The target is a putative membrane steroid-binding protein from Perkinsus, possibly just one domain of it.

Target sequence: MYMGLKGKVYDVTKSPMLGVPGEHYAKIWAGKDCTVSMCLLSLKAEDANRTDWDAIQKEKPQYRKTLLSWVKHFHDKYPVVGYVEEYITDGRDLEAEDKQDWIEIEEIEKAKAAEKAAILEKNRKEAAAKKTAAK

Starting nanobody, numbered sequentially rather than by an antibody scheme: QVQLQESGGGLVEAGGSLRLSCLGSGLGVGLIFAGWFRQAPGKEREFVASITLVDGNTNYADSVKGRFTISRDNAKNTVYLQMSSLKPEDTAVYYCAGFDRYLNDVWGQGTQVTVSS

Modelled complex:
Amino acid sequence: MYMGLKGKVYDVTKSPMLGVPGEHYAKIWAGKDCTVSMCLLSLKAEDANRTDWDAIQKEKPQYRKTLLSWVKHFHDKYPVVGYVEEYITDGRDLEAEDKQDWIEIEEIEKAKAAEKAAILEKNRKEAAAKKTAAK
Amino acid sequence: QVQLQESGGGLVEAGGSLRLSCLGSGLGVGLIFAGWFRQAPGKEREFVASITLVDGNTNYADSVKGRFTISRDNAKNTVYLQMSSLKPEDTAVYYCAGFDRYLNDVWGQGTQVTVSS
């Protein structure tokens, strides 16, 4: 099972969720460019294979952040097996784009780590307060 | 980190009904996609049903359409699978799964459903 994301084609066959046999994810995304779907968190068939990659990322900062989070997820978990030719056009510098993307991915991951640490500290304080109140 | 806990499984006669529940807890974050999967002994895990938590859009495997209904209660951070007209071939371990808001795969431990003839 292959999915296109931000110019790369990934083999997601071993994904415990995306690669599960059935009609749902494979029906929508197999052999498709899913960049816009992942920006929008959309399971609609009409959002697969859209080519307004750059425009959609500019509509809302959250769309780009969501897409880059998926880029990291795919990069960490699935092998790249090809490239999306329509994405690779004259004048697009994929190396520079990837470099900028990974700078922003690092900032996103840092923010996630800070949020997780704050939640864990809040939970630890609430557990301690509950233990004291039980006296 | 988000944790998922299934409940509602058990033994039921063919033609019967069960309601599975999937309670999300931890981190204070919801799932962005949630679904039910199942695995019978000696078989591959298969998709059963999914729900998109942003707009409530649902999808079903053909084998369960018209018999199973996925739903959610946002206030309780809970996703349900209402199973009706159960058949022996529905016997499996049922898993709740999804992507959390950090896009991590999150899976429950599974709950056994056994349908006797």
């Amino acid at each position: 099972m292959y999915m296109g994301l931000k110019g790369k084609v990934y083999d997601v066959t071993k994904s415990p969720m995306l690669g599960v046999p059935g009609e749902h994810y494979a029906k929508i995304w197999a052999g498709k460019d899913c960049t816009v779907s992942m920006c929008l968190l959309s399971l609609k068939a009409e959002d697969a294979n859209r080519t307004d990659w750059d425009a959609i990322q500019k509509e809302k900062p959250q769309y780009r952040k969501t897409l880059l989070s998926w880029v990291k997820h795919f990069h960490d978990k699935y092998p790249v097996v090809g490239y999306v030719e329509e994405y690779i056009t004259d004048g697009r510098d994929l190396e520079a784009e990837d470099k900028q993307d990974w700078i922003e991915i690092e900032e996103i991951e840092k923010a996630k780590a800070a949020e997780k640490a704050a939640i864990l500290e809040k939970n630890r304080k609430e557990a301690a307060a509950k233990k004291t109140a039980a006296k | 980190q988000v944790q998922l806990q299934e409940s509602g499984g058990g033994l039921v006669e063919a033609g019967g009904s069960l309601r599975l529940s999937c309670l999300g807890s931890g981190l204070g974050v919801g799932l962005i996609f949630a679904g039910w999967f199942r695995q019978a002994p000696g078989k591959e895990r298969e998709f059963v049903a999914s729900i998109t938590l942003v707009d409530g859009n649902t999808n079903y495997a053909d084998s369960v359409k018209g018999r199973f209904t996925i739903s959610r209660d946002n206030a309780k951070n809970t996703v349900y699978l209402q199973m009706s007209s159960l058949k022996p071939e529905d016997t499996a371990v049922y898993y709740c799964a999804g992507f959390d808001r950090y896009l991590n795969d999150v899976w429950g431990q599974g709950t056994q459903v056994t349908v006797s003839s």

Nothing here is measured in the lab: the structures and the effect of each mutation are computed predictions.

## Variant 1: F33V

F33, in the binder's CDR1, rests against the target's L41, L43 and W70. Replacing it with valine is predicted to weaken binding, so the starting design stays. V33 only grazes target Y25 and is probably too short to reach that hydrophobic patch.

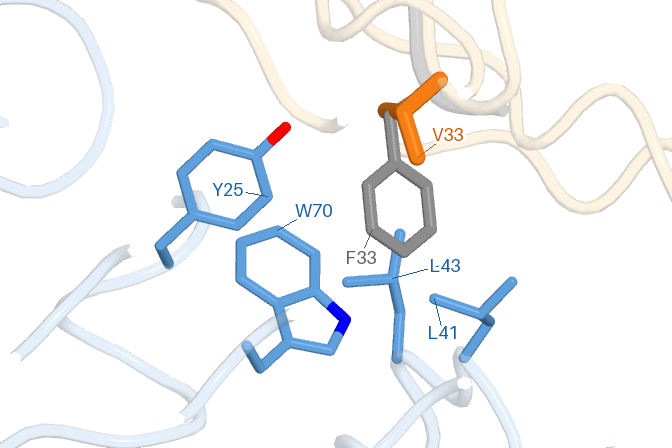
F33V beside target Y25, L41, L43 and W70, with the old side chain gray, the new one orange and target residues blue. In every panel, a dashed line is a polar contact in that particular model; some don't hold up in repeat predictions, and the text doesn't count them.

## Variant 2: I32V

Next door, I32 leans on target L41. Trimming it to valine is predicted to be neutral and is not adopted. Valine still reaches L41, which suggests the extra carbon adds little.

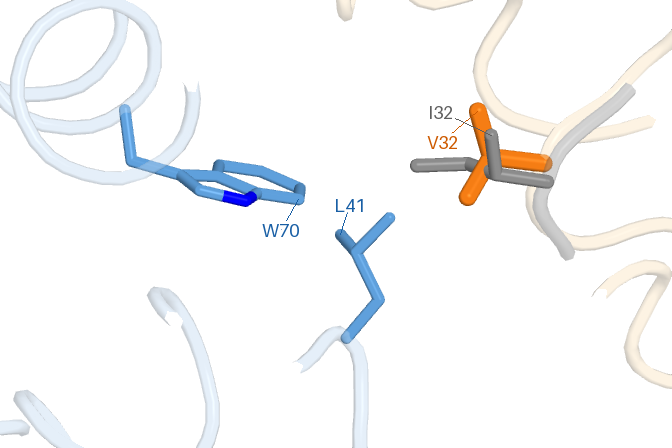
I32V with target L41 and W70.

## Variant 3: S50Q, T52V, Y102T

In CDR2, S50 hydrogen-bonds to target H24, and T52 brushes L41 and L43. In CDR3, Y102 lies along target K112, E115 and K116, hydrogen-bonding to E115. Predicted affinity decreases sharply, and the variant is dropped. The binder can no longer be placed reliably, so there are no contacts to show which mutation is responsible.

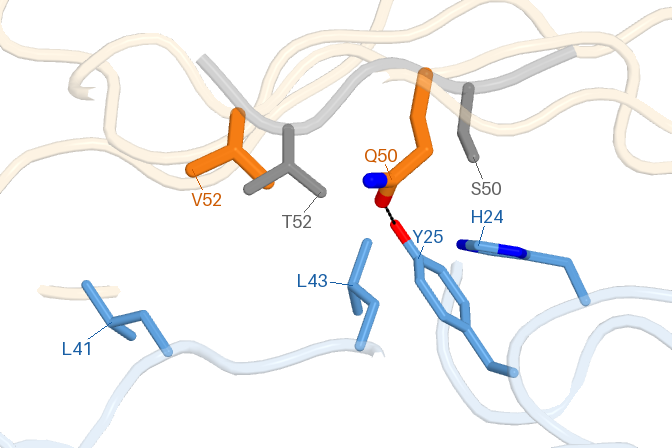
S50Q and T52V with target H24, Y25, L41 and L43.

## Variant 4: F99W, L103I

In CDR3, F99 sits among target M17, L18, W70 and H73, while L103 touches S69 and W70 and makes a backbone hydrogen bond to H73. The pair is computed to be favorable and gives the best design so far.

W99 exchanges H73 for target Y25, while I103 keeps leucine's contacts and adds packing against H73. Together they seem to fill this largely aromatic site more completely. Binder Y102 also gains a backbone hydrogen bond to target K112, and framework D62 no longer sits near the like-charged target E23.

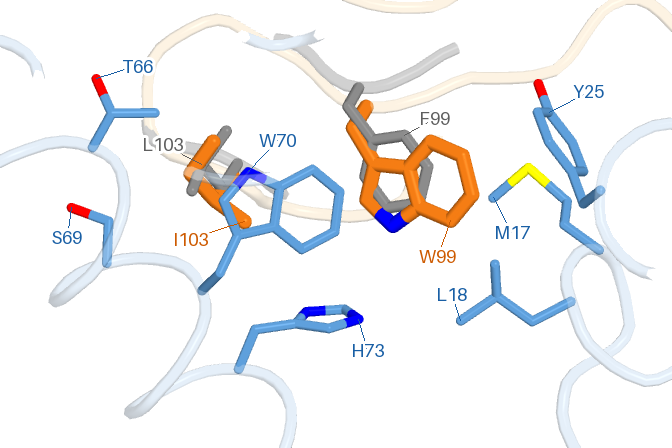
F99W and L103I with target M17, L18, Y25, S69, W70 and H73.

## Variant 5: L27R, I32V, D55P, D105E

Binder L27 touches target K116, I119 and L120, I32 meets L41 and W70, D55 grazes K44, and D105 forms a salt bridge with K77. Predicted affinity is essentially unchanged, and the set is not kept. Several contacts disappear, including the salt bridge, while E105 settles against target M17. The lost contacts may be dispensable, or the effects may cancel.

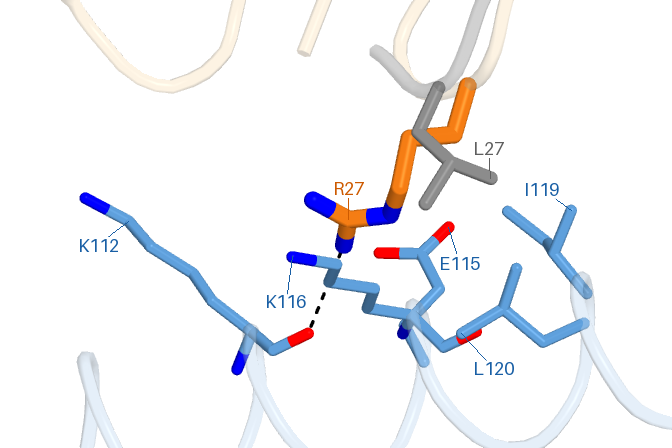
L27R with target K116, I119 and L120.

## Variant 6: V54Y, D55T, A97G, Y102G

Binder V54 rests on target L41, D55 and A97 lightly touch K44 and M17 respectively, and Y102 covers K112, E115 and K116. This variant is expected to reduce affinity greatly and is discarded.

G102 retains only the backbone hydrogen bond, binder R101 loses its salt bridge to target E115, and neither Y54 nor T55 makes lasting contact. Removing the tyrosine is a plausible cause, since variant 3 does so too, but neither tests it alone.

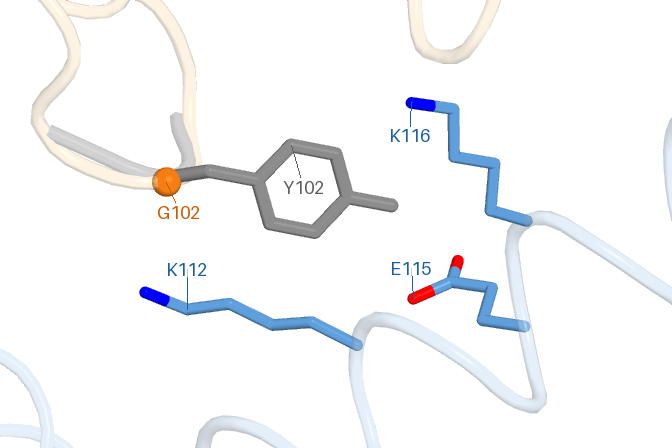
Y102G with target K112, E115 and K116.

## Variant 7: V29F, F33L, T52S

Binder V29 has no consistent partner, F33 touches target W29, L41, L43 and W70, and T52 touches L43. Predicted affinity increases, and all three mutations join the best design so far.

F29 reaches the target helix at E115 and I119, and S52 hydrogen-bonds to the backbone of L41. Unlike the earlier valine, L33 still spans L41, L43 and W70. The gain may come from adding contacts while keeping that patch covered, though the credit cannot be divided.

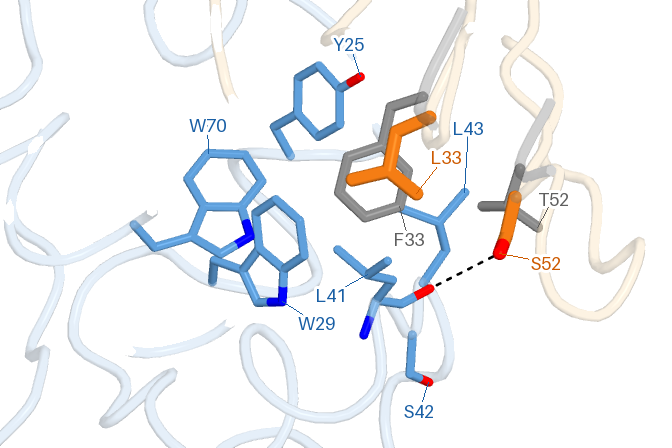
F33L and T52S with target W29, L41, L43 and W70.

## Variant 8: N57Y, N59I, W99Y, D105Y

Binder N57 touches target K44, N59 hydrogen-bonds to H24, W99 contacts M17, L18, Y25 and W70, and D105 meets M17 and K77. The combination is predicted to be neutral and is set aside. Y57, I59 and Y105 all spread over more of the target, but Y99 loses L18 and Y25, and the K77 salt bridge goes. Gains and losses may balance.

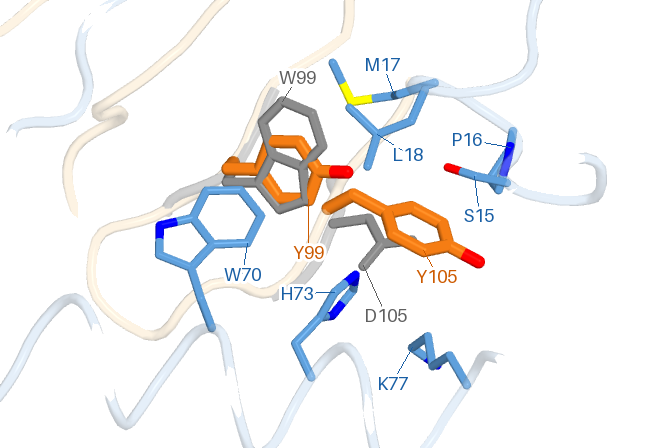
W99Y and D105Y with target P16, M17, L18, W70, H73 and K77.

## Variant 9: L33F, D55G, N57D, W99Y

Binder L33 covers the target's L41 patch, D55 and N57 lie by K44, and W99 spans M17, L18, Y25 and W70. These mutations are computed to be unfavorable and are not retained.

F33 regains target W29 and D57 hydrogen-bonds to the L43 backbone, but G55 makes no lasting contact and Y99 again misses Y25. The smaller ring at 99 may be costly here, without the extra packing seen in variant 8.

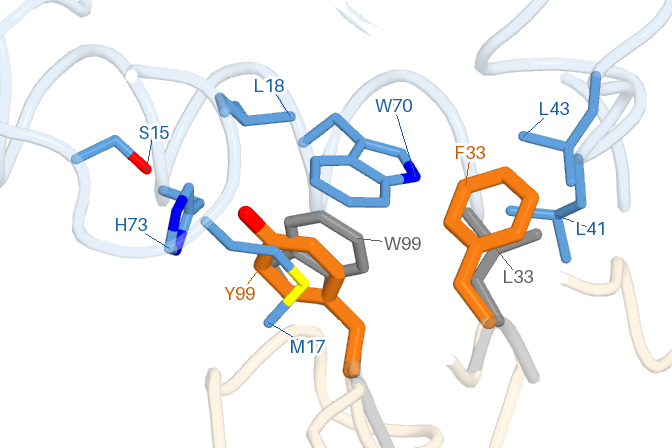
W99Y and L33F with target M17, L18, L41, L43 and W70.

## Variant 10: I103L

Binder I103 packs against target S69, W70 and H73. Reverting it to leucine is predicted to be deleterious, so isoleucine stays. Leucine keeps the backbone hydrogen bond to H73 but loses the packing there, and binder Y102 loses its backbone bond to target K112. This isolates one half of variant 4 and suggests that branching close to the backbone helps seat CDR3.

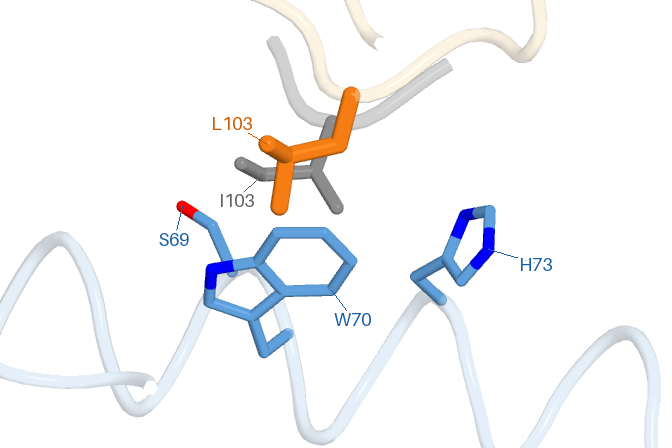
I103L with target S69, W70 and H73.

## Variant 11: L27Q, I51Q, A97V

Binder L27 lies against target K116 and L120, while I51 skims L43 and A97 skims M17. Predicted affinity decreases, leaving the best design so far unchanged. The contacts do not explain this, since they persist and V97 even meets M17 more fully.

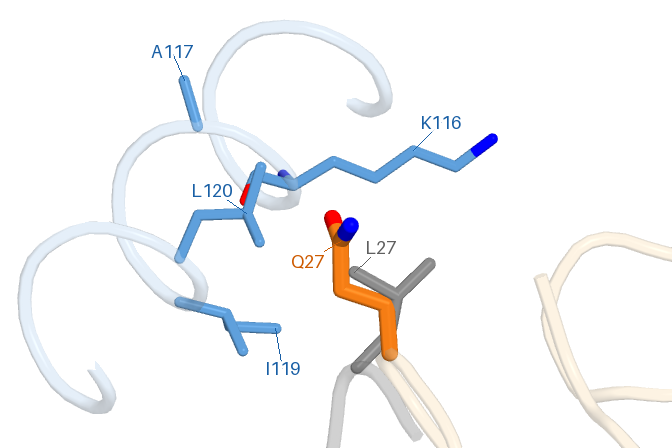
L27Q with target K116, I119 and L120.

## Variant 12: I32L, S50T, I51N, D55Y

Binder I32 touches target L41, S50 hydrogen-bonds to H24, and I51 and D55 just reach L43 and K44 respectively. The variant is predicted to weaken binding and is dropped.

Yet contacts grow: T50 engages target H24 and Y25, and Y55 spreads across L40, L41, S42 and K44. As in variant 11, I51 turns polar. That side chain usually faces a nanobody's core, so the cost may lie in poorer support for CDR2.

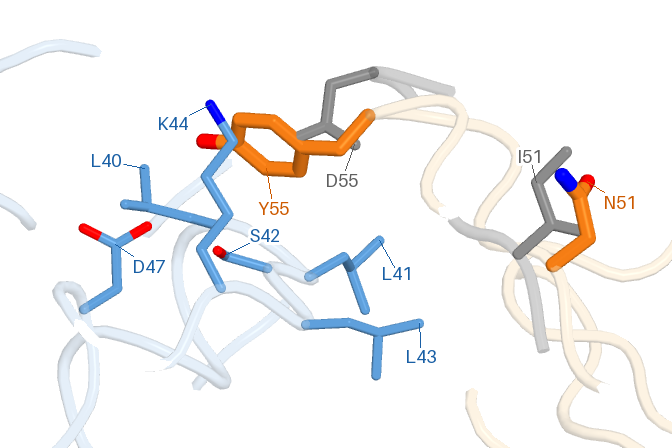
D55Y and I51N with target L40, L41, S42, L43 and K44.

## Variant 13: G30S, I32V, D55R, N57E

Binder G30 makes no persistent contact, I32 touches target L41, and D55 and N57 lie beside K44. The set is expected to enhance affinity, and all four mutations are carried forward.

S30 and V32 behave much like their predecessors. R55 meets target S42 despite the nearby positive K44, E57 hydrogen-bonds to the L43 backbone, and binder S50 trades its H24 bond for packing on Y25. An acidic side chain against K44 may help, although D57 makes similar contacts in the unfavorable variant 9, so the cause is uncertain.

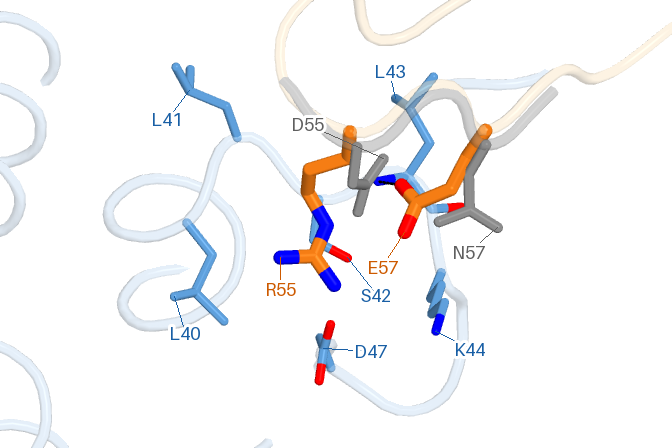
D55R and N57E with target S42, L43, K44 and D47.

## Variant 14: V54I

V54, in CDR2, rests on target L41. Isoleucine leaves predicted affinity about the same, so valine remains. Although larger, I54 only grazes L41, suggesting that the added carbon finds nothing to fill.

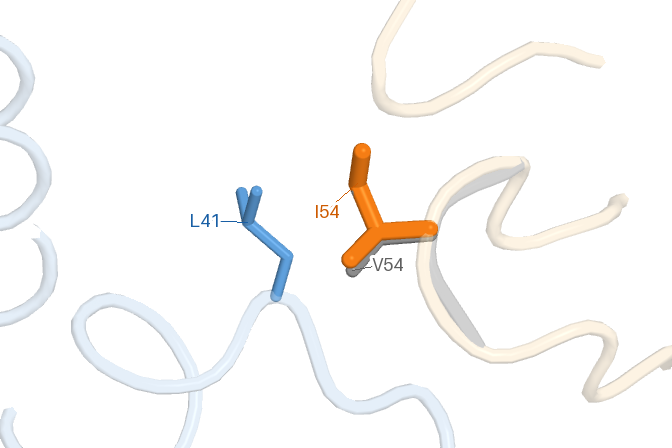
V54I with target L41.

## Variant 15: N59L

N59, at the end of CDR2, now touches target H24 without a hydrogen bond. Leucine is predicted to strengthen binding and is kept. L59 contacts both H24 and Y25, and a nonpolar side chain of similar size probably suits those rings better than an amide does.

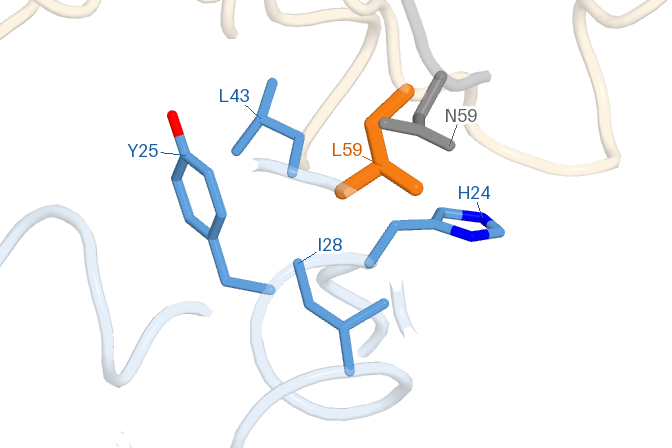
N59L with target H24, Y25, I28 and L43.

## What the target wants

Variant 15 is the best overall, with predicted affinity far above the start and a confidently modelled interface. It carries V29F, G30S, I32V, F33L, T52S, D55R, N57E, N59L, F99W and L103I.

Final sequence: QVQLQESGGGLVEAGGSLRLSCLGSGLGFSLVLAGWFRQAPGKEREFVASISLVRGETLYADSVKGRFTISRDNAKNTVYLQMSSLKPEDTAVYYCAGWDRYINDVWGQGTQVTVSS

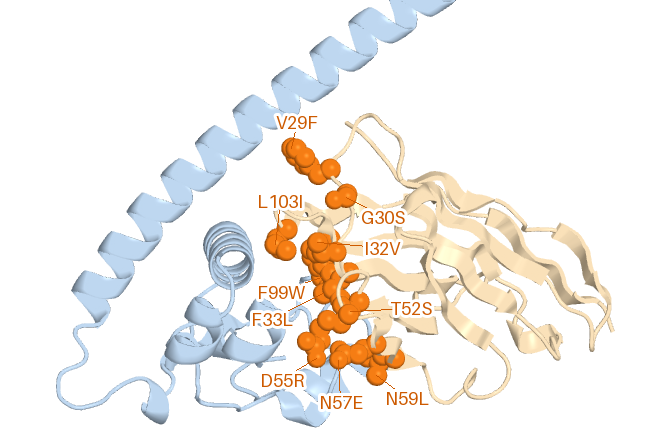
The final complex, with the target pale blue, the binder pale orange and side chains that differ from the start as orange spheres.

The predictions favor a closely fitted hydrophobic center. Binder W99 sits among target M17, L18, Y25 and W70, I103 against S69, W70 and H73, L33 on L41, L43 and W70, and L59 on H24 and Y25. Framework F37, F47 and W107 extend this surface but are never varied. Single mutations support isoleucine at 103, leucine at 59 and something larger than valine at 33, while 32 and 54 accept either valine or isoleucine.

Around that center, the evidence comes from combined mutations. The favored designs put aromatic rings at binder positions 29 and 102 against the target helix bearing K112 and E115. They meet the target's L41 to D47 stretch with polar side chains: S52 and E57 hydrogen-bond to its backbone, and in the final model E57 pairs with K44 and R55 with D47.

The predictions argue against shrinking binder position 33 to valine and, less directly, against removing the Y102 ring, replacing W99 with tyrosine or making I51 polar. More contact alone does not reliably raise predicted affinity.